Target: HTH marR-type domain-containing protein from Actinomycetes

Target sequence: MNKAEAYRLLIADVYELAGVSRRTSEDVARRAGQTVARWHVLSVLSEPSTVAGAARRLGLSRQSVHRICGDLVREGLLESQDNPDHQTSPLLRLTSAGGAILAELVRESDVERSRLLTRTHITVDELESTRTIVRTLITALDSQ

Starting minibinder: FDPELLDNLYDQFFFYFFVGKYPRARRAAARFLAMAEANPGELNRDDRRLYREVIQQLEENGFDPYAPDQ

All structures and effects on binding described here are computational predictions, and none has been checked by experiment.

## Mutant 1: R24->K

R24, on the binder's second helix, forms a salt bridge with target D82. With lysine in its place, predicted binding is essentially unchanged. K24 keeps the positive charge but makes no lasting contact, while binder L5 comes to rest against target Q87. The salt bridge seems to contribute little. The starting design remains the parent, the best design so far and the basis for the next mutant.

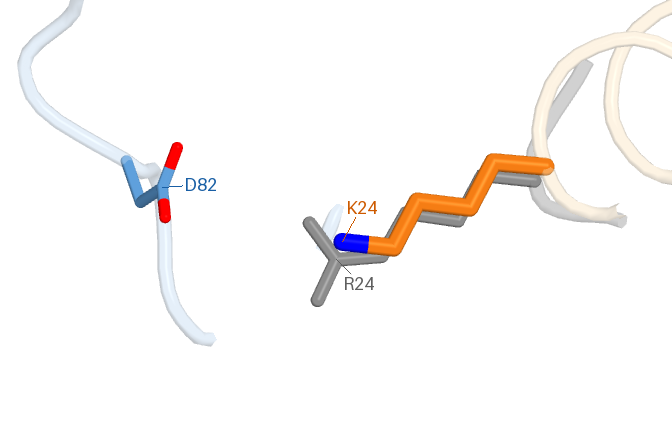
R24->K beside target D82, with the old side chain in gray, the new one in orange and target residues in blue. These views use one predicted model apiece and draw its polar contacts as dashes; the text follows the consensus of the predictions, so the two can differ.

## Mutant 2: Y10->H and F15->N

Two aromatic residues on helix 1 change together: Y10 lies against target R62, and F15 covers target S80, P90 and L92. Predicted affinity falls sharply, and the parent is kept. The mutant has no reliably modeled placement on the target. A small polar asparagine is probably a poor partner for proline and leucine, but its effect cannot be separated from that of H10.

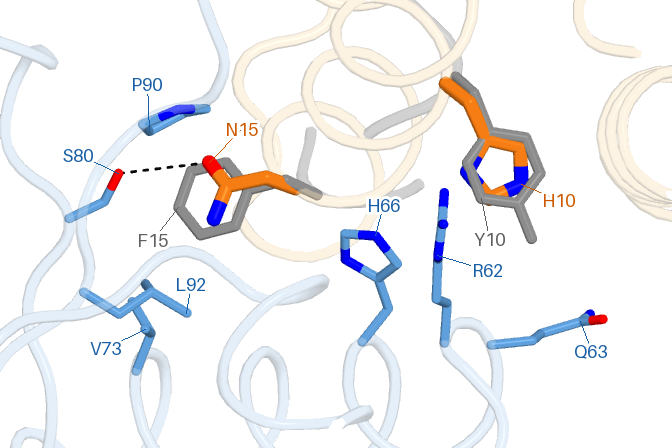
Y10->H and F15->N, with target residues including R62, S80, P90 and L92.

## Mutant 3: F15->Y

The binder ring that covers target S80, P90 and L92 gains a hydroxyl. The change is predicted to be neutral and is not carried forward. Y15 preserves the packing and adds a hydrogen bond to target S80, plus one involving backbone with target H66. The ring appears to be the useful part, with the extra polar contacts bringing no net gain.

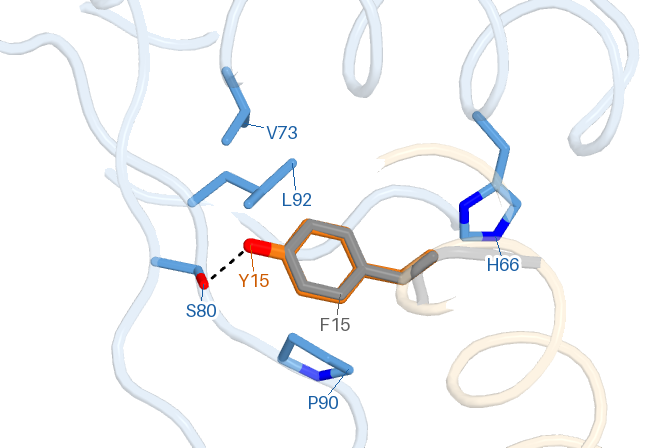
F15->Y among target H66, V73, S80, P90 and L92.

## Mutant 4: D11->F and Y16->F

On helix 1, D11 forms a salt bridge with target R62 and hydrogen bonds with target H66 and S89, whereas Y16 only grazes target D82 and H86. With phenylalanine at both positions, the mutant ranks far lower than the parent and is dropped. Its bound arrangement is uncertain. Losing the carboxylate's polar network is a plausible cause, although Y16->F may contribute.

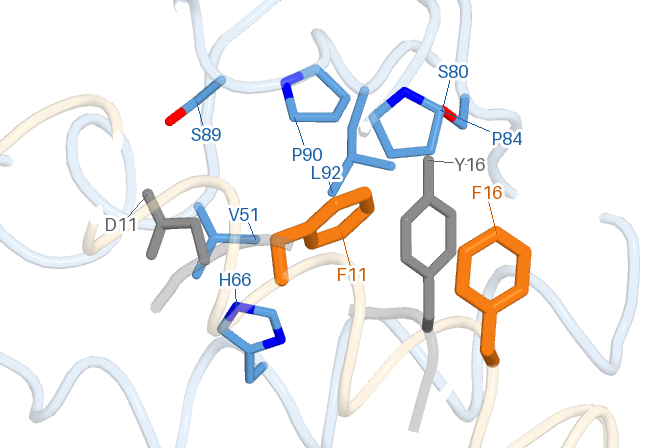
D11->F and Y16->F, with target residues including H66, P84, S89 and P90.

## Mutant 5: F14->Y and F18->Q

These phenylalanines sit a turn apart on helix 1. F14 leans on target Q63 and H66, while F18 meets target H66 and R67 and has a backbone hydrogen bond with target R74. Predicted binding is greatly reduced, so neither change is kept. No dependable complex emerges. Both changes add polarity where the binder lies against a target helix, which may spoil the packing, but neither is tested alone.

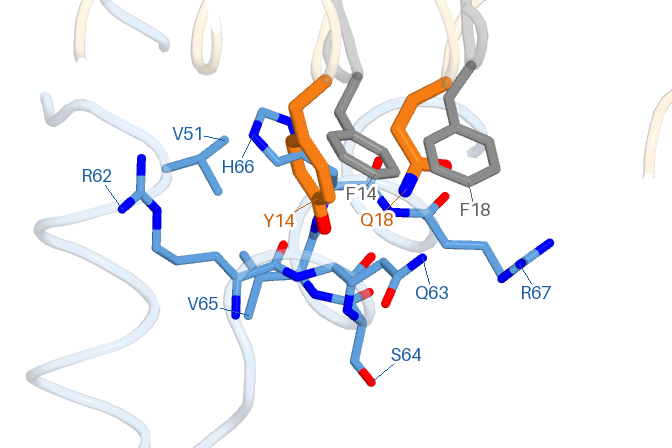
F14->Y and F18->Q laid onto the parent's pose, near target residues including Q63, H66 and R67.

## Mutant 6: Y16->F and L50->V

Both binder residues are peripheral: Y16 on helix 1 brushes target D82 and H86, and L50 on helix 3 just reaches target R62. The pair is predicted to be deleterious, and the parent stays. The mutant cannot be placed on the target with confidence. Such faint original contacts do not explain the loss, and either change could be responsible.

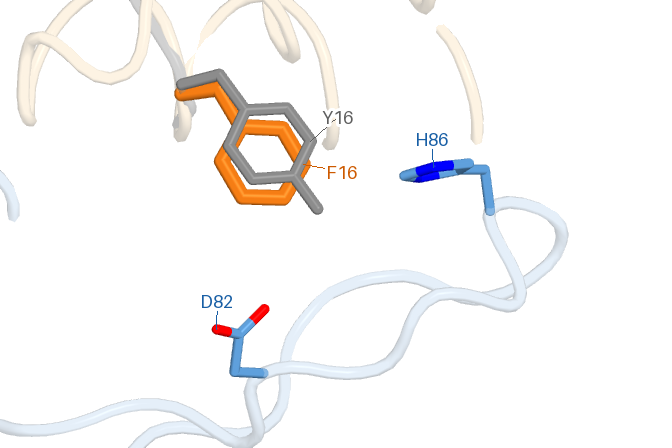
Y16->F next to target D82 and H86.

## Mutant 7: Q12->N and F14->L

Both changes shrink side chains on helix 1. Q12 hydrogen bonds to the backbone of H86 and T88 in a target loop, and F14 rests on target Q63 and H66. Predicted affinity rises, and this mutant becomes the parent.

N12 keeps the bond to T88 and fits against target H86 and P90, while L14 retains the partners of F14. Binder L9 now touches target H86, binder Y16 bonds to the backbone of target N83, and binder F18 reaches target Q63, although binder D11 stops packing against target H66. Smaller side chains may let the helix settle more snugly, but this comparison cannot divide the credit.

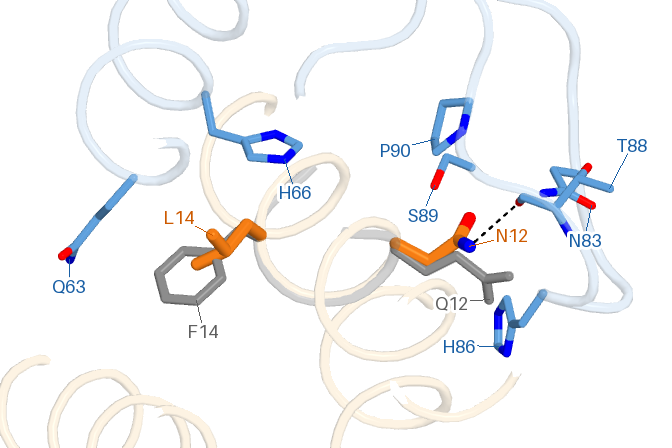
Q12->N and F14->L, with target residues including Q63, H66, H86, T88 and P90.

## Mutant 8: F13->T

F13 lies on helix 1 but has no consistent contact with the target. Threonine here improves predicted binding and is carried into the new parent. T13 does not engage the target either. Elsewhere, binder D11 regains its packing against target H66, and binder Q57 loses a hydrogen bond to target Q63. The contacts offer no clear explanation, though an indirect effect on how the helices sit is possible.

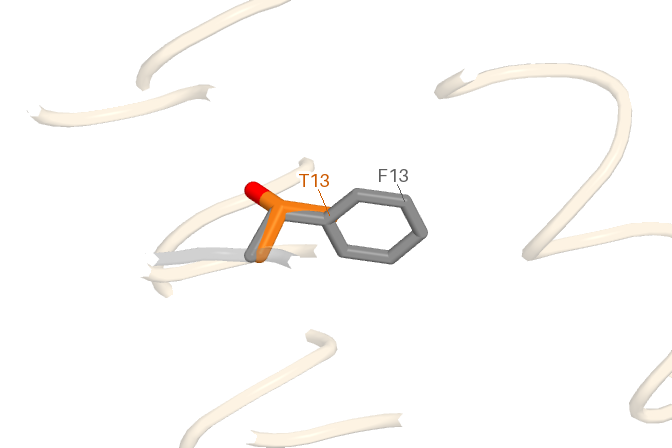
F13->T, with no target residue near enough to be shown.

## Mutant 9: V19->E

In the parent, V19 of helix 1 sits against G70 and V73 on a target helix. Glutamate is predicted to be strongly deleterious, and valine is retained. The modeling yields no trustworthy binding mode for the mutant. Glycine and valine have no side-chain groups that can pair with a carboxylate, so the likely cost is stripping water from a charge against a nonpolar patch.

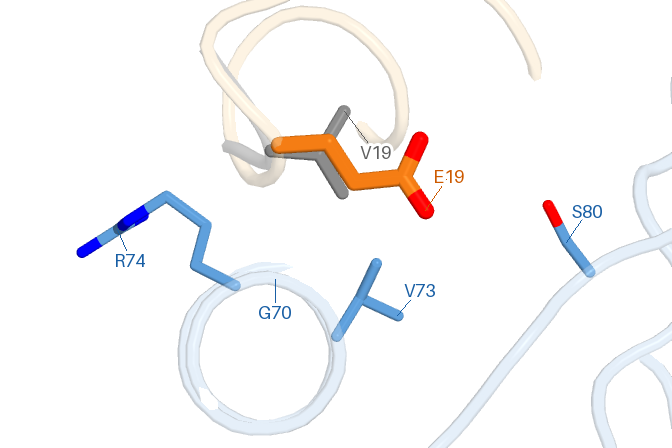
V19->E laid onto the parent's pose, with target G70, V73, R74 and S80.

## Mutant 10: N12->Q

Binder N12, which touches target H86 and P90 and bonds to the backbone of target T88, returns to glutamine. The mutant ranks far lower, so N12 stays. Q12 holds only the T88 bond. Binder L9 and A28 also lose contact with target H86, and binder R31 loses its bond to the backbone of target D85. One extra methylene apparently disturbs the fit along the loop. This single change shows that asparagine matters to the prediction, at least alongside T13 and L14.

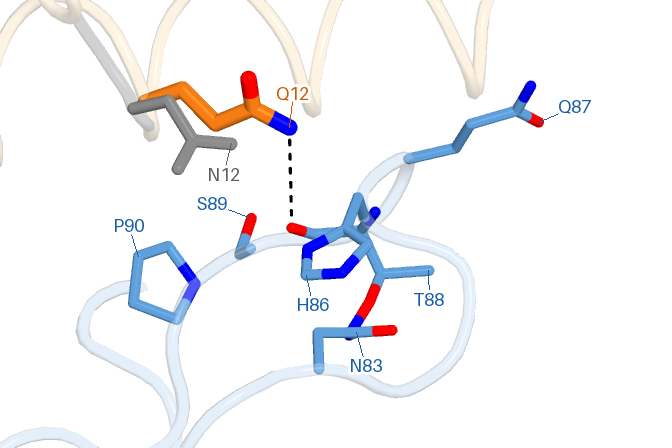
N12->Q beside target N83, H86, Q87, T88, S89 and P90.

## Mutant 11: R27->L

R27, on helix 2, makes only glancing contact with target H86. Leucine leaves predicted affinity about where it is, and the parent is retained. L27 lies against H86, and binder L50 gains contact with target R62. Extra packing at these margins of the interface seems to be worth little.

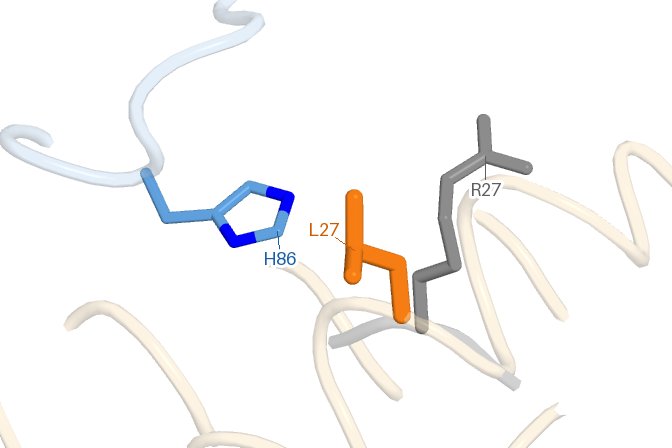
R27->L next to target H86.

## Mutant 12: I55->V

I55, on binder helix 3, has no persistent partner on the target. Shortening it to valine is predicted to be neutral, and the change is not adopted. V55 likewise stays out of the interface, and the binder presumably tolerates having one carbon fewer here.

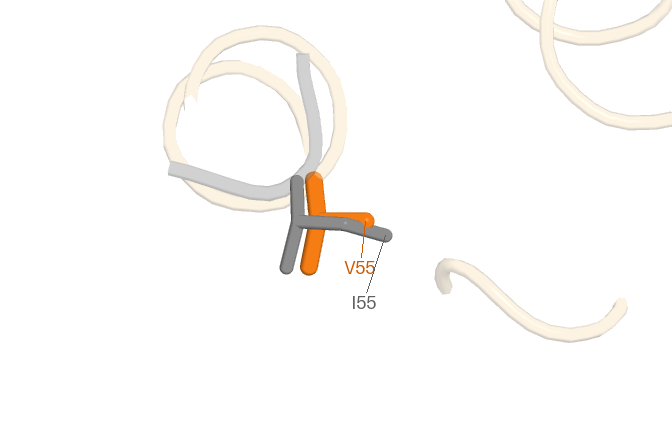
I55->V, with no target residue within drawing distance.

## Mutant 13: Q57->F

In the current parent, Q57 on helix 3 only skims target Q63. The phenylalanine mutant ranks higher and takes over as parent. F57 packs against Q63 and binder Y16 against target H86, while binder R31 gives up a hydrogen bond to H86. The broad ring probably helps by covering more of Q63, which binder L14 and F18 already touch from helix 1.

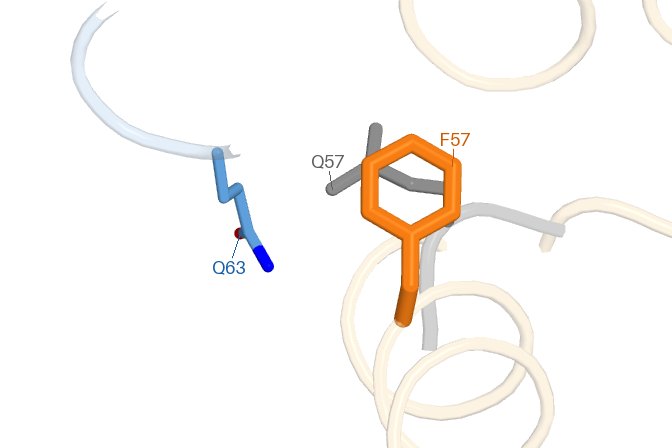
Q57->F beside target Q63.

## Mutant 14: F18->Y

Binder F18 contacts target Q63, H66 and R67 and has a backbone hydrogen bond with target R74. Adding a hydroxyl leaves predicted binding about the same, so F18 stays. Y18 still lies on H66 and R67 but now hydrogen bonds to Q63. The R74 bond disappears, and neither this ring nor binder F57 packs against Q63 any longer. The new bond may roughly offset these losses.

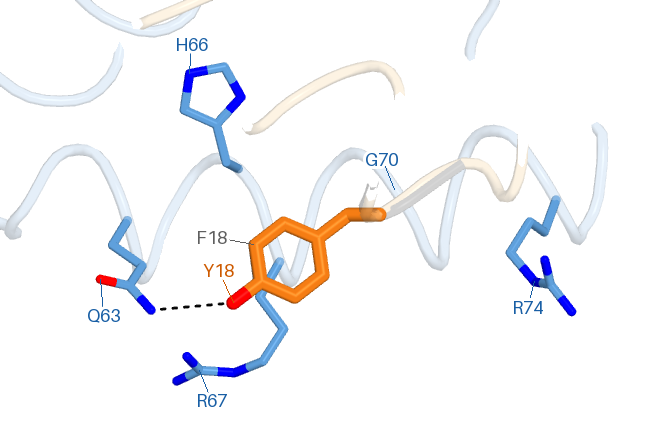
F18->Y among target Q63, H66, R67, G70 and R74.

## Mutant 15: L14->Q

Binder L14, nestled against target Q63 and H66, is exchanged for a polar residue of similar size. Predicted affinity falls steeply, and the parent keeps its leucine. Q14 reaches the same two partners, but binder F18 and F57 both lose contact with Q63. Position 14 seems to support a hydrophobic cluster around that target residue, a role an amide fills poorly.

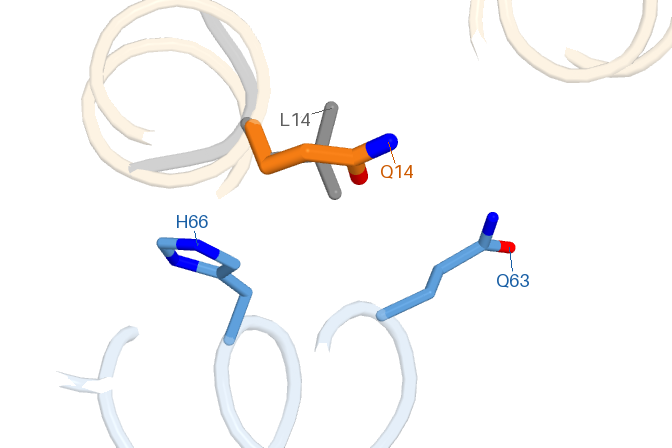
L14->Q with target Q63 and H66.

## Mutant 16: R24->Q

This change removes the charge from binder R24, the salt-bridge partner of target D82. The mutant ranks about level with the parent and does not replace it. Q24 loses the bridge and only brushes target H86. Together with R24->K, this suggests the ion pair is dispensable, perhaps because water competes well for both charges.

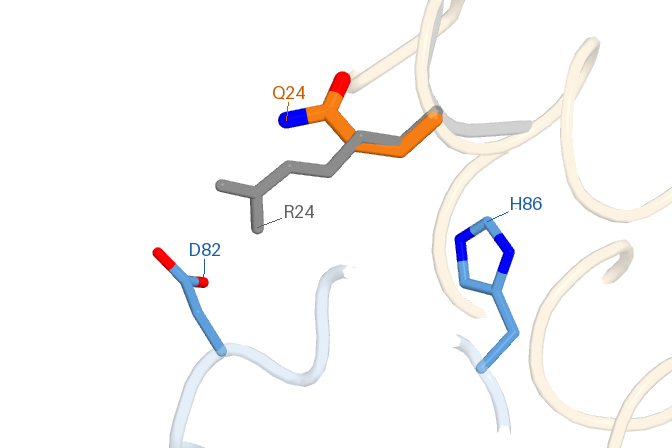
R24->Q near target D82 and H86.

## Mutant 17: L9->Y

L9, on helix 1, rests against target H86. Predicted binding is effectively unchanged with tyrosine, and the parent stands. Y9 keeps the contact, binder L5 meets target Q87, and binder R24 and R31 gain hydrogen bonds with H86, the former through backbone. Either an aliphatic or an aromatic side chain appears adequate here, and the added loop contacts bring no evident benefit.

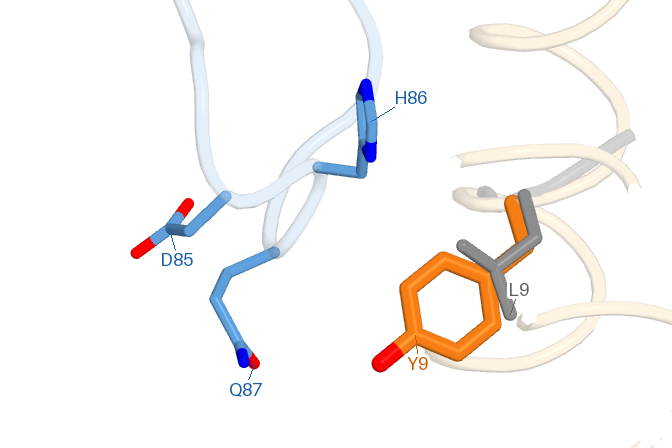
L9->Y alongside target D85, H86 and Q87.

## Final design

The best design overall is mutant 13, which carries Q12->N, F13->T, F14->L and Q57->F. It ranks far higher than the starting design, and its interface is modeled with confidence.

Final sequence: FDPELLDNLYDNTLFYFFVGKYPRARRAAARFLAMAEANPGELNRDDRRLYREVIQFLEENGFDPYAPDQ

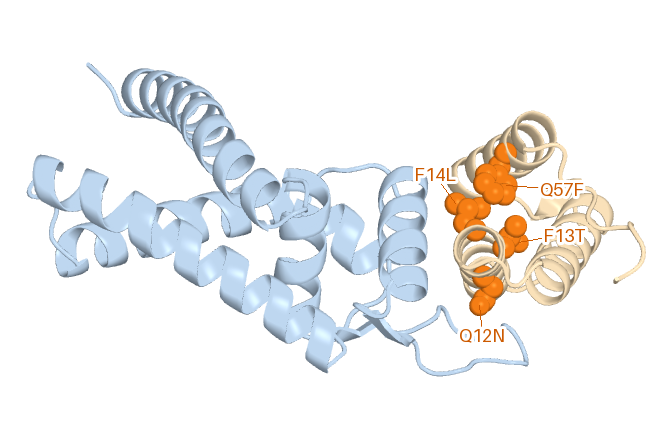
The whole final complex, with the target in pale blue, the binder in pale orange and the side chains that differ from the start as orange spheres.

## What this target wants from a binder

The predictions favor a binder whose first helix spans the target helix from R62 to R74 and the target loop from D82 to P90. Much of that binder face should be hydrophobic. Binder L14, F18 and, from helix 3, F57 gather around target Q63, with L14 and F18 also covering target H66. Binder F15 lies over target S80, P90 and L92, and binder V19 meets target V73. Tyrosine is tolerated at binder position 15 or 18 without a predicted gain.

The favored polar residues on this face are short. Binder D7 and D11 pair with target R62, D11 also bonds to target H66 and S89, and binder N8 and N12 bond to the loop's backbone. The evidence is most direct for N12, since D11 is changed only in a double mutant and D7 and N8 are never varied. Away from the interface, threonine is preferred to phenylalanine at binder position 13, for unclear reasons.

The predictions argue against glutamine at binder position 12 or 14 and glutamate at 19. The double mutants also suggest caution about removing the charge at 11, replacing the rings at 15 or 18 with amides, or combining Y16->F with L50->V. Binder positions 9, 24, 27 and 55 tolerate the changes tried, and extra contacts at the margins do not necessarily raise predicted affinity.